# Designing an antibody against a response regulator receiver protein

The target is a response regulator receiver protein from Chitinophagaceae, possibly one domain of a longer chain.

Target sequence: MENTKIRILALGYNPPIMAVVLRLINSHDNWNGEMASSLEEALFKLSNHSYDVVLLCAGVSSPDETILKQNISAVGPKTRLIRHFGGGSGLLESEIRRGLQQ

Starting antibody Fv: VH: EVQLVESGGDLVKPGGSLKLSCAASGFTFSSSTMSWVRQTPDKRLEWVATIFSYTGSTYYPDTVKGRFTISRDNAKNTLYLQMSSLKSEDTAMYYCTRHELRSGENRTGYDYWGQGTSVTVSS VL: NIMMTQSPSSLAVSAGEKVTMNCKSSQSYLPNNKILNFLAWYQQKPGQSPKLLIYWASTRESGVPDRFTGSGSGTDFTLTISSVQTEDLAVYYCHQYLGAGSRTFGGGTKLEIK

Predicted starting complex, target first:
Amino acid sequence: MENTKIRILALGYNPPIMAVVLRLINSHDNWNGEMASSLEEALFKLSNHSYDVVLLCAGVSSPDETILKQNISAVGPKTRLIRHFGGGSGLLESEIRRGLQQ
Amino acid sequence: EVQLVESGGDLVKPGGSLKLSCAASGFTFSSSTMSWVRQTPDKRLEWVATIFSYTGSTYYPDTVKGRFTISRDNAKNTLYLQMSSLKSEDTAMYYCTRHELRSGENRTGYDYWGQGTSVTVSS
Amino acid sequence: NIMMTQSPSSLAVSAGEKVTMNCKSSQSYLPNNKILNFLAWYQQKPGQSPKLLIYWASTRESGVPDRFTGSGSGTDFTLTISSVQTEDLAVYYCHQYLGAGSRTFGGGTKLEIK
């Protein structure tokens, strides 16, 4: 963990909002954030890269979350799914840190 | 009406290069994820490349990775496929396809296909 | 990578008959068989480009007649044509894009009308 950044895939369906989320994630020295703006893109990225966290941003439905859970379970069960409920950078950080500890 | 019109297919020698174009109309091109799919002479369909809207991320199967490059010009509503180091196995009809018109939709296949452009790689 | 196997490779029937064709993926990991799948069916008539018929395993694309029904889940999917019409002469392809980055098509089922 000391030499390896935490890889975070942020999924959300509003690109301007996701750009802000991505900047907030990447303001942390120990985190590396990437964005997906559709479920299909998220599934492609999960199949080509390893992630520690998939962050589900506003607009991601329960059916979409279910598909992601099943895909992650099949190929990489150590990846955490964390729902981001909005709010400022402090809530985002605490959501990610809490999810990583579970 | 959605239209996808491919062009640039040709007869080329092995090792050659070719650039395909796909002119798109009738939808918001810049928000659409686009792909190339080819049909070989034995009628099999093979995915060739995808470029995502917004992020511009590109993906390829191992069979073409490193040799093919998908790109887009949103100002011209045009999708491209740059092919290099062509092999006889690349002989196919190349289709431009659209999928995922709206962000977050996870249930569409390739809902629109062009008429295709033919590429033949032979001596 | 996910492999898609279609069967039969070809069949011939009389107009009005019921046709069932199958598509099986190599991946059998899905728990409960209650997940939604990115499985599509395409129709390619002679001399034409493929046309989307069914997506998400069972949802008909706009304008597709009711005689076309997609079903199945997990690894086993079927396309059924309840009463084949002469214009249904085509090759039918399944396409799976669940997980793994693979966008795999089945080898196709050729439907001929006697």

The site is mostly helical, spanning Leu39 to Asn48 and Pro63 to Asn71, with additions from Tyr13, Pro15, the strand residue Met35 and the loop residues Ser37 and Ser38. Every structure and binding effect here is a computed prediction, not a measurement.

Heavy-chain residues carry H:, light-chain residues carry L:, and target residues have no prefix. Numbering runs sequentially along each chain. Each variant is compared with the template, the best design so far, which stays in place unless a replacement is stated.

## H:glutamate 100 to tyrosine, H:glycine 104 to glutamate, H:asparagine 106 to tyrosine, L:tryptophan 56 to glutamine

If these mutations were made, would binding suffer?

Prediction: No, it would hold about steady. In CDR-H3, H:Tyr106 gains a contact with Leu39, while H:100 still has no lasting partner. H:104 and L:56 lose faint contacts, and H:Tyr54 reaches Met35. These small gains and losses may cancel.

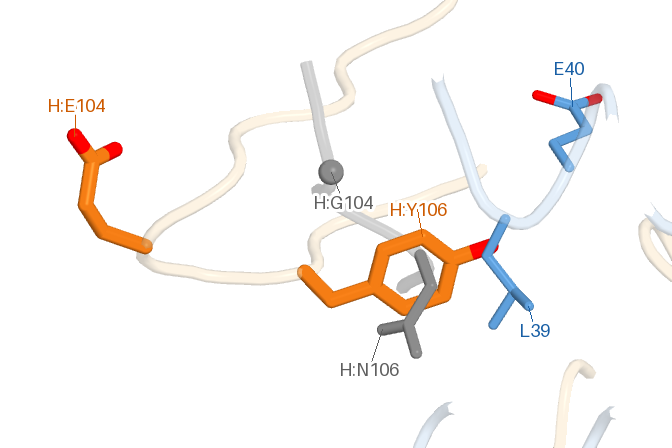
H:asparagine 106 to tyrosine and H:glycine 104 to glutamate near Leu39 and Glu40, with old side chains gray, new ones orange and target residues blue. Only one of the repeated predictions is pictured each time, with dashes for its possible hydrogen bonds; the text follows the consensus of the predictions, so the two can differ.

## H:phenylalanine 52 to tryptophan, H:tyrosine 54 to proline, H:tyrosine 59 to histidine, H:glycine 104 to phenylalanine

Would you expect this variant to keep, gain or lose binding?

Prediction: Likely to lose a great deal. No reliable pose emerges. In the template's CDR-H2, H:Phe52 lies against Glu40, Glu41 and Phe44, H:Tyr54 against Pro15, and H:Tyr59 against Phe44 and Asn48. Reshaping these rings together plausibly spoils the fit, though no single mutation can be blamed.

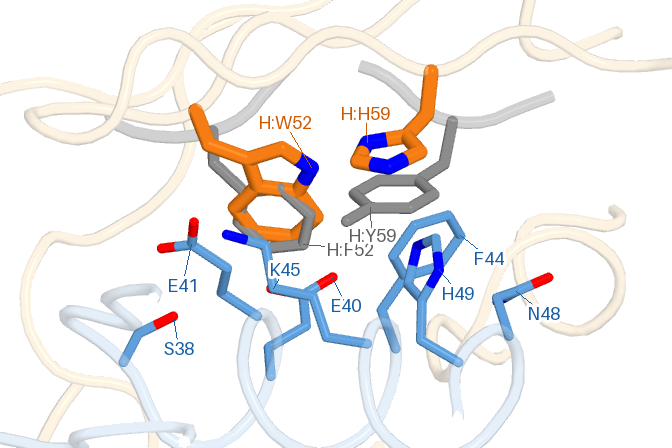
H:phenylalanine 52 to tryptophan and H:tyrosine 59 to histidine near Glu40, Glu41, Phe44 and Asn48.

## H:threonine 55 to isoleucine

How would you characterise this mutation's effect on binding?

Prediction: Unfavourable, as binding suffers. This CDR-H2 threonine touches Met35 and hydrogen-bonds to Glu41. Isoleucine keeps Met35 but has no hydroxyl to offer Glu41, and the pose shifts. The position seems to need threonine's polar side.

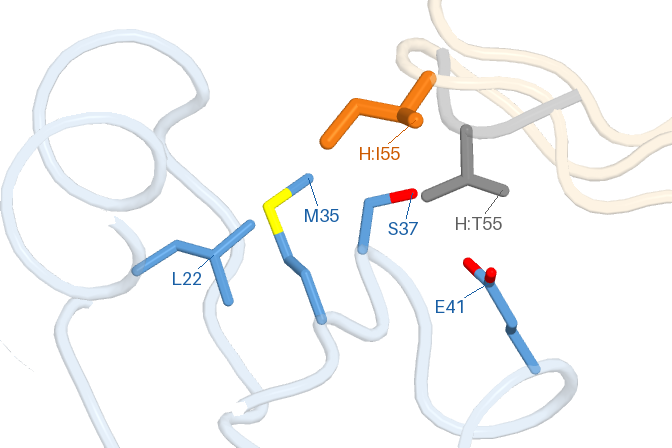
H:threonine 55 to isoleucine near Met35 and Glu41.

## L:isoleucine 35 to leucine, L:glycine 101 to serine

Is this variant a weaker or stronger partner for the target?

Prediction: Apparently neither. In CDR-L1, L:35 trades a glancing contact with Gln70 for packing against Ile67. In CDR-L3, L:101 loses its backbone hydrogen bond to Ser47, perhaps offsetting that gain.

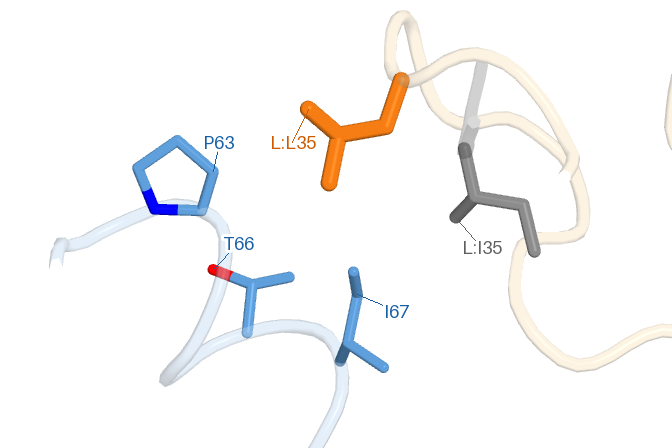
L:isoleucine 35 to leucine near Pro63, Thr66 and Ile67.

## L:tyrosine 29 to leucine

If this CDR-L1 tyrosine became leucine, would binding suffer?

Prediction: Yes, it would. Tyrosine rests on Ala74, whereas the shorter leucine finds no stable partner. The pose shifts, bringing L:Pro31 onto Ile67 and L:Lys34 onto Pro63, apparently without making up the loss.

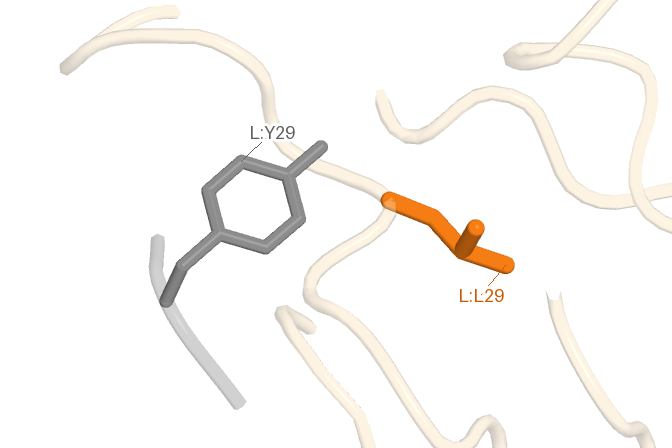
L:tyrosine 29 to leucine, with no target residue near enough to draw.

## H:serine 103 to leucine, L:isoleucine 35 to methionine, L:phenylalanine 38 to glutamate, L:leucine 98 to alanine

Is this variant expected to keep, gain or lose binding?

Prediction: Likely to lose binding. H:Leu103 settles against Tyr13, L:Met35 meets Ile67, and L:Ala98 grazes Asn71. However, L:Phe38's packing against Ile67 gives way to a glutamate that only skims Leu43 and Ile67. A charge beside these hydrophobic residues is a plausible cost, though it is not tested alone.

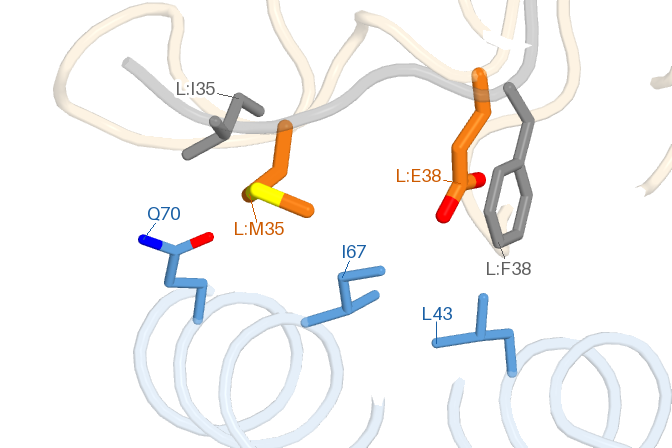
L:isoleucine 35 to methionine and L:phenylalanine 38 to glutamate near Leu43, Ile67 and Gln70.

## H:serine 53 to proline

What effect does proline at this CDR-H2 position have on binding?

Prediction: Favourable, as binding improves. Both residues merely brush Ser37 and Glu41, so contacts do not explain the gain. Proline restricts the backbone and may steady the loop between H:Phe52 and H:Thr55. This variant becomes the template.

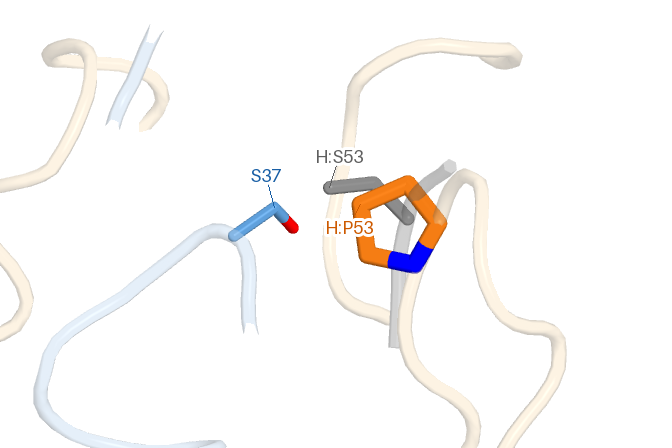
H:serine 53 to proline beside Ser37.

## L:leucine 36 to isoleucine

Does isoleucine here make a weaker or stronger partner?

Prediction: Neither, it appears. Isoleucine reaches Ile67 where leucine had no lasting contact, and L:Tyr29 gains a hydrogen bond to Asn71. Added CDR-L1 contacts evidently need not bring a benefit.

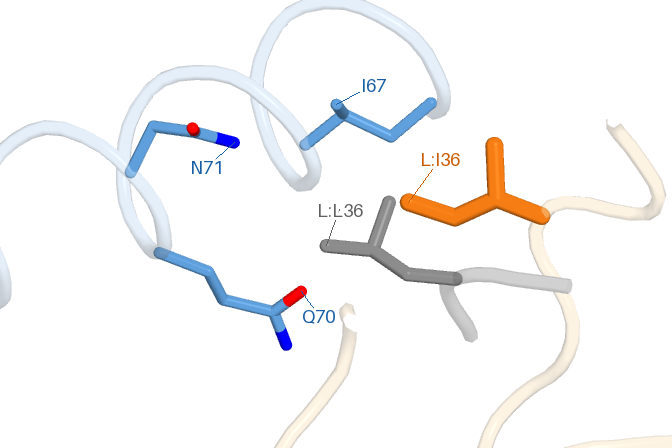
L:leucine 36 to isoleucine near Ile67, Gln70 and Asn71.

## H:leucine 101 to serine, L:alanine 100 to proline

If both mutations were made, would binding suffer?

Prediction: No, it would stay much the same. H:101, in CDR-H3, has no persistent target contact either way. In CDR-L3, proline sits more fully against Ser47 than alanine does, seemingly too small a difference to matter.

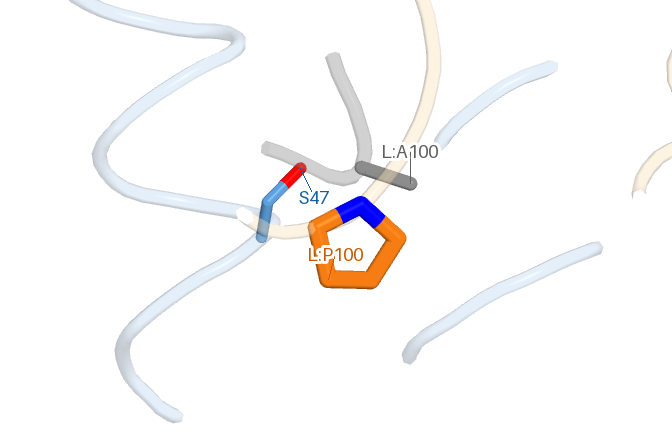
L:alanine 100 to proline beside Ser47.

## H:tyrosine 54 to lysine, H:threonine 55 to proline, H:serine 57 to glycine, L:glycine 101 to threonine

Should we expect this variant to keep, gain or lose binding?

Prediction: Likely to lose heavily. The variant has no dependable pose. It removes the ring lying on Pro15 and Ser37, along with the hydroxyls through which H:Thr55 bonds to Glu41 and H:Ser57 to Glu41 and Lys45. Losing this polar network may matter more than altering L:Gly101, which only grazes Ser47.

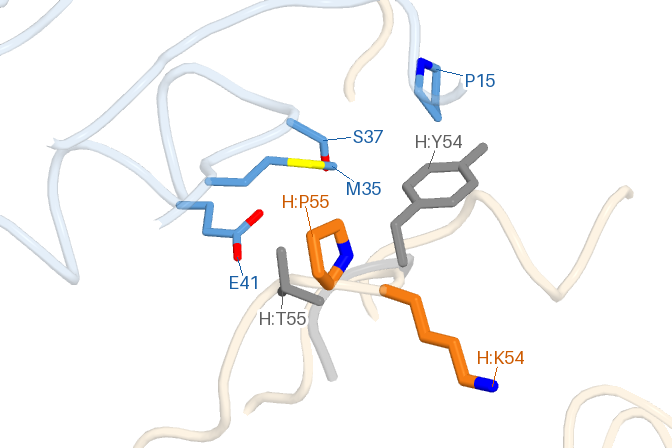
H:threonine 55 to proline and H:tyrosine 54 to lysine, laid onto the template's pose near Pro15, Met35, Ser37 and Glu41.

## H:phenylalanine 52 to tyrosine, L:arginine 103 to leucine

How would you describe this pair's effect on binding?

Prediction: Strongly unfavourable. H:Tyr52 keeps phenylalanine's partners, and L:Leu103 still touches Phe44 but cannot form arginine's salt bridge with Glu40. H:Trp47 also loses Phe44, H:Ser57 its bond to Glu41, and L:Phe38 its contact with Ile67. The missing charge, the added hydroxyl or both could unsettle the interface.

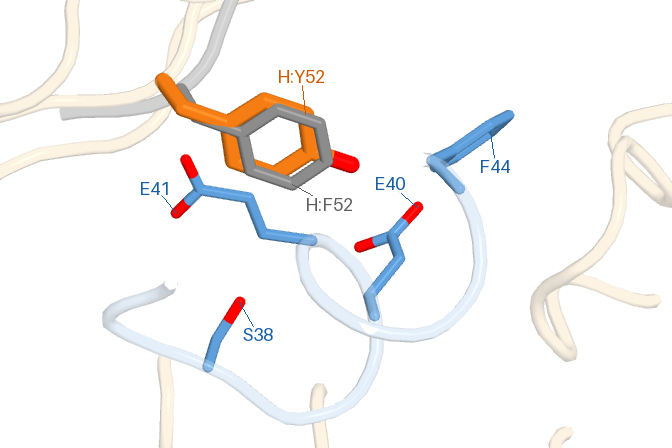
H:phenylalanine 52 to tyrosine near Glu40, Glu41 and Phe44.

## H:phenylalanine 52 to valine, L:tyrosine 29 to phenylalanine, L:proline 31 to leucine, L:glycine 99 to phenylalanine

Is this a weaker or stronger partner than the template?

Prediction: Far weaker, it appears. No convincing pose is found. Valine is probably too short to cover Glu40, Glu41 and Phe44. The light-chain positions touch the target only lightly in the template, but a ring at L:99 could crowd Leu43, Phe44 and Asn71.

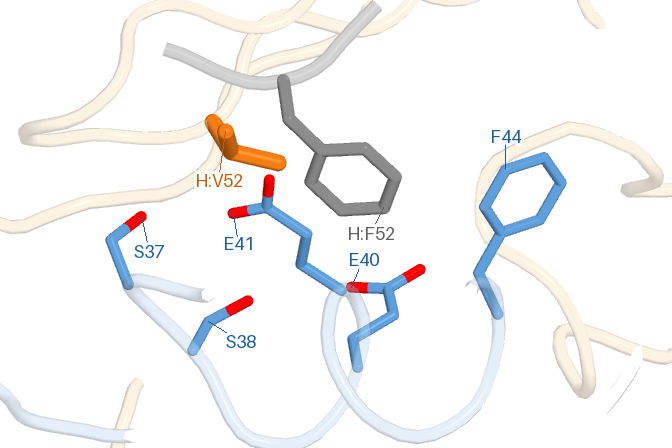
H:phenylalanine 52 to valine near Glu40, Glu41 and Phe44.

## H:phenylalanine 52 to leucine, H:serine 103 to arginine, L:tyrosine 29 to histidine, L:glycine 101 to aspartate

If these mutations were made together, would binding suffer?

Prediction: Yes, severely. The pose is too uncertain to read contacts from. Leucine preserves the hydrophobic character of H:52 but lacks the flat ring that meets Phe44. The other positions previously make only marginal contacts, although their new charges or polarity could contribute.

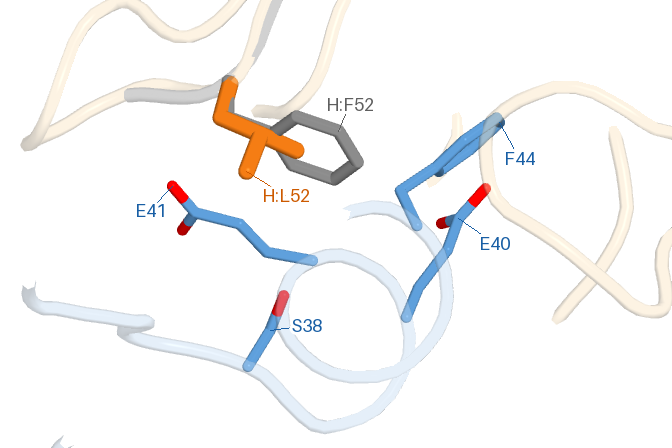
H:phenylalanine 52 to leucine, laid onto the template's pose near Glu40, Glu41 and Phe44.

## H:threonine 50 to isoleucine, H:leucine 101 to serine

Is this pair expected to keep, gain or lose binding?

Prediction: Likely to gain binding. In CDR-H2, isoleucine reaches Phe44, which threonine does not steadily touch, while H:101 remains without a partner. Extra hydrophobic cover for Phe44 is a reasonable explanation, though neither mutation is tested alone. Both enter the template.

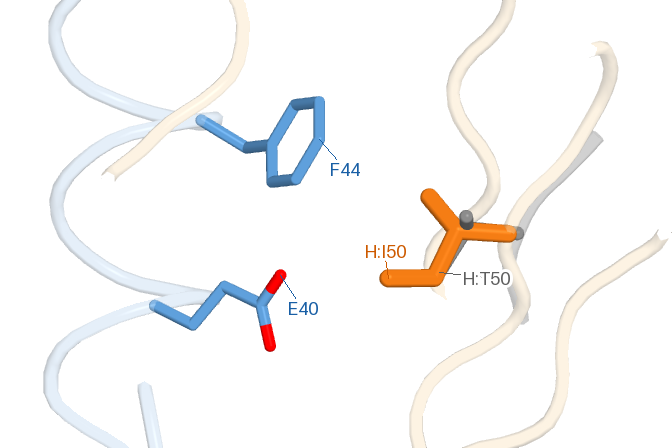
H:threonine 50 to isoleucine near Glu40 and Phe44.

## L:alanine 100 to proline

How does this mutation affect binding when made alone?

Prediction: It is neutral, with binding essentially unaltered. In the present template, alanine lies against Phe44. Proline meets Ser47 instead, apparently an even trade.

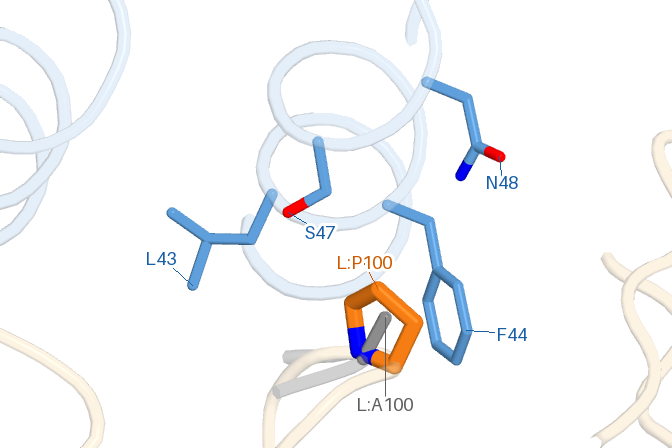
L:alanine 100 to proline near Leu43, Phe44 and Ser47.

## H:isoleucine 50 to lysine, H:tyrosine 59 to phenylalanine, L:leucine 36 to lysine, L:alanine 100 to proline

Does this combination make a weaker or stronger partner?

Prediction: Stronger, it appears. H:Lys50 keeps the Phe44 contact and adds a salt bridge to Glu40, a dual role suited to its long carbon chain and charged tip. H:Phe59 adds Lys45 to its contacts with Phe44 and Asn48. L:Pro100 spans Leu43, Phe44 and Ser47, while L:36 gives up the Ile67 contact it has in the template.

The pose shifts, and L:Arg103 loses its salt bridge and its Phe44 contact. Meanwhile L:Leu30 meets Ile67, L:Leu98 meets Leu39, and the L:Ser28 backbone hydrogen-bonds to Gln70. Credit cannot be divided among the mutations, and all are carried forward.

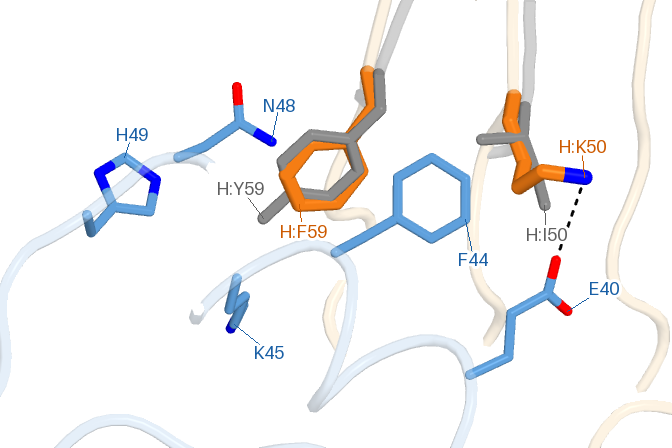
H:tyrosine 59 to phenylalanine and H:isoleucine 50 to lysine near Glu40, Phe44, Lys45 and Asn48.

## H:serine 57 to leucine

If this CDR-H2 serine became leucine, would binding suffer?

Prediction: Yes, greatly. Serine hydrogen-bonds to Glu41 and Lys45, whereas leucine only leans against Lys45, and H:Thr55 loses Met35 as well. A small hydroxyl side chain seems to suit this charged pair much better than hydrophobic bulk.

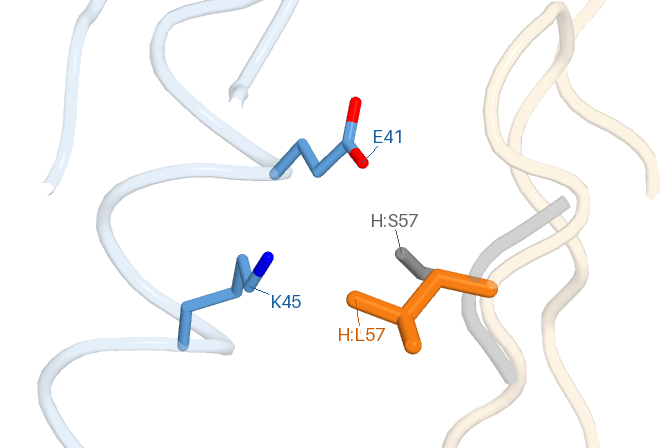
H:serine 57 to leucine near Glu41 and Lys45.

## H:threonine 55 to arginine, H:histidine 99 to alanine

Would you expect this variant to keep, gain or lose binding?

Prediction: Likely to lose binding. Despite its positive charge, arginine does not pair with Glu41 and only grazes Leu22 and Met35. Alanine removes the hydrogen bond from CDR-H3's histidine to Glu40. H:Tyr54 gains Ser37, but L:Ser28 loses Gln70, and L:Ile35 loses Thr66 and Ile67. Either mutation could be responsible.

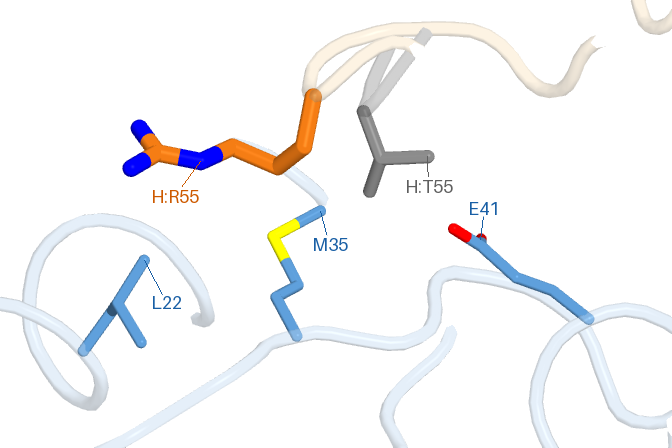
H:threonine 55 to arginine near Leu22, Met35 and Glu41.

## The resulting design

The best design carries H:Lys50, H:Pro53, H:Phe59, H:Ser101, L:Lys36 and L:Pro100. It is predicted to bind far better than the starting antibody, with a confidently modelled interface.

Final sequence: VH: EVQLVESGGDLVKPGGSLKLSCAASGFTFSSSTMSWVRQTPDKRLEWVAKIFPYTGSTFYPDTVKGRFTISRDNAKNTLYLQMSSLKSEDTAMYYCTRHESRSGENRTGYDYWGQGTSVTVSS VL: NIMMTQSPSSLAVSAGEKVTMNCKSSQSYLPNNKIKNFLAWYQQKPGQSPKLLIYWASTRESGVPDRFTGSGSGTDFTLTISSVQTEDLAVYYCHQYLGPGSRTFGGGTKLEIK

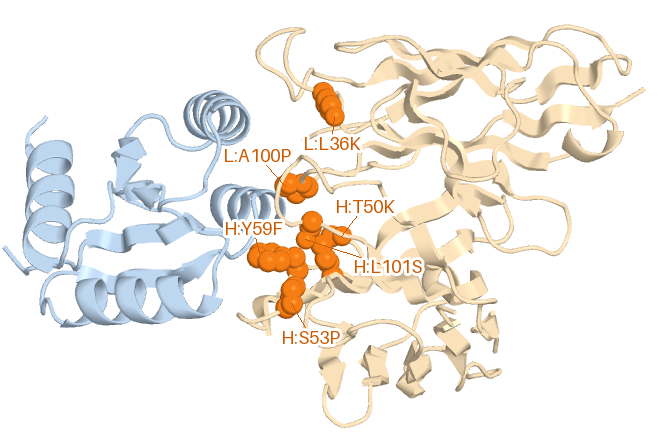
The final complex, with the target pale blue, the binder pale orange and side chains that differ from the start as orange spheres.

## What the target wants from a binder

The predictions favour aromatic and hydrophobic cover for Phe44, supplied by the framework residue H:Trp47, H:Phe52, H:Phe59, L:Pro100 and the carbon chain of H:Lys50. Phenylalanine looks safest at H:52, since every variant replacing it fares far worse, although each also carries other mutations.

The nearby charges favour well-placed polar partners. Glu40 takes a positive side chain, first L:Arg103 and later H:Lys50, plus a hydrogen bond from H:His99. Glu41 prefers small hydroxyl side chains at H:55 and H:57, and proline at H:53 helps, perhaps by steadying their loop.

Leu39, Leu43 and Ile67 form a hydrophobic patch met by L:Leu30, L:Ile35, L:Phe38 and L:Leu98. Alongside it, H:Arg107 forms a salt bridge with Asp64 and H:Arg102 bonds to the Tyr13 backbone, though neither arginine is varied.

The predictions argue against hydrophobic replacements at H:55 or H:57 and leucine in place of L:Tyr29. More tentatively, they discourage leaving Glu40 without a positive partner or putting a negative charge at L:38. They favour preserving the network around Glu40, Glu41 and Phe44 over simply adding contacts at the edges.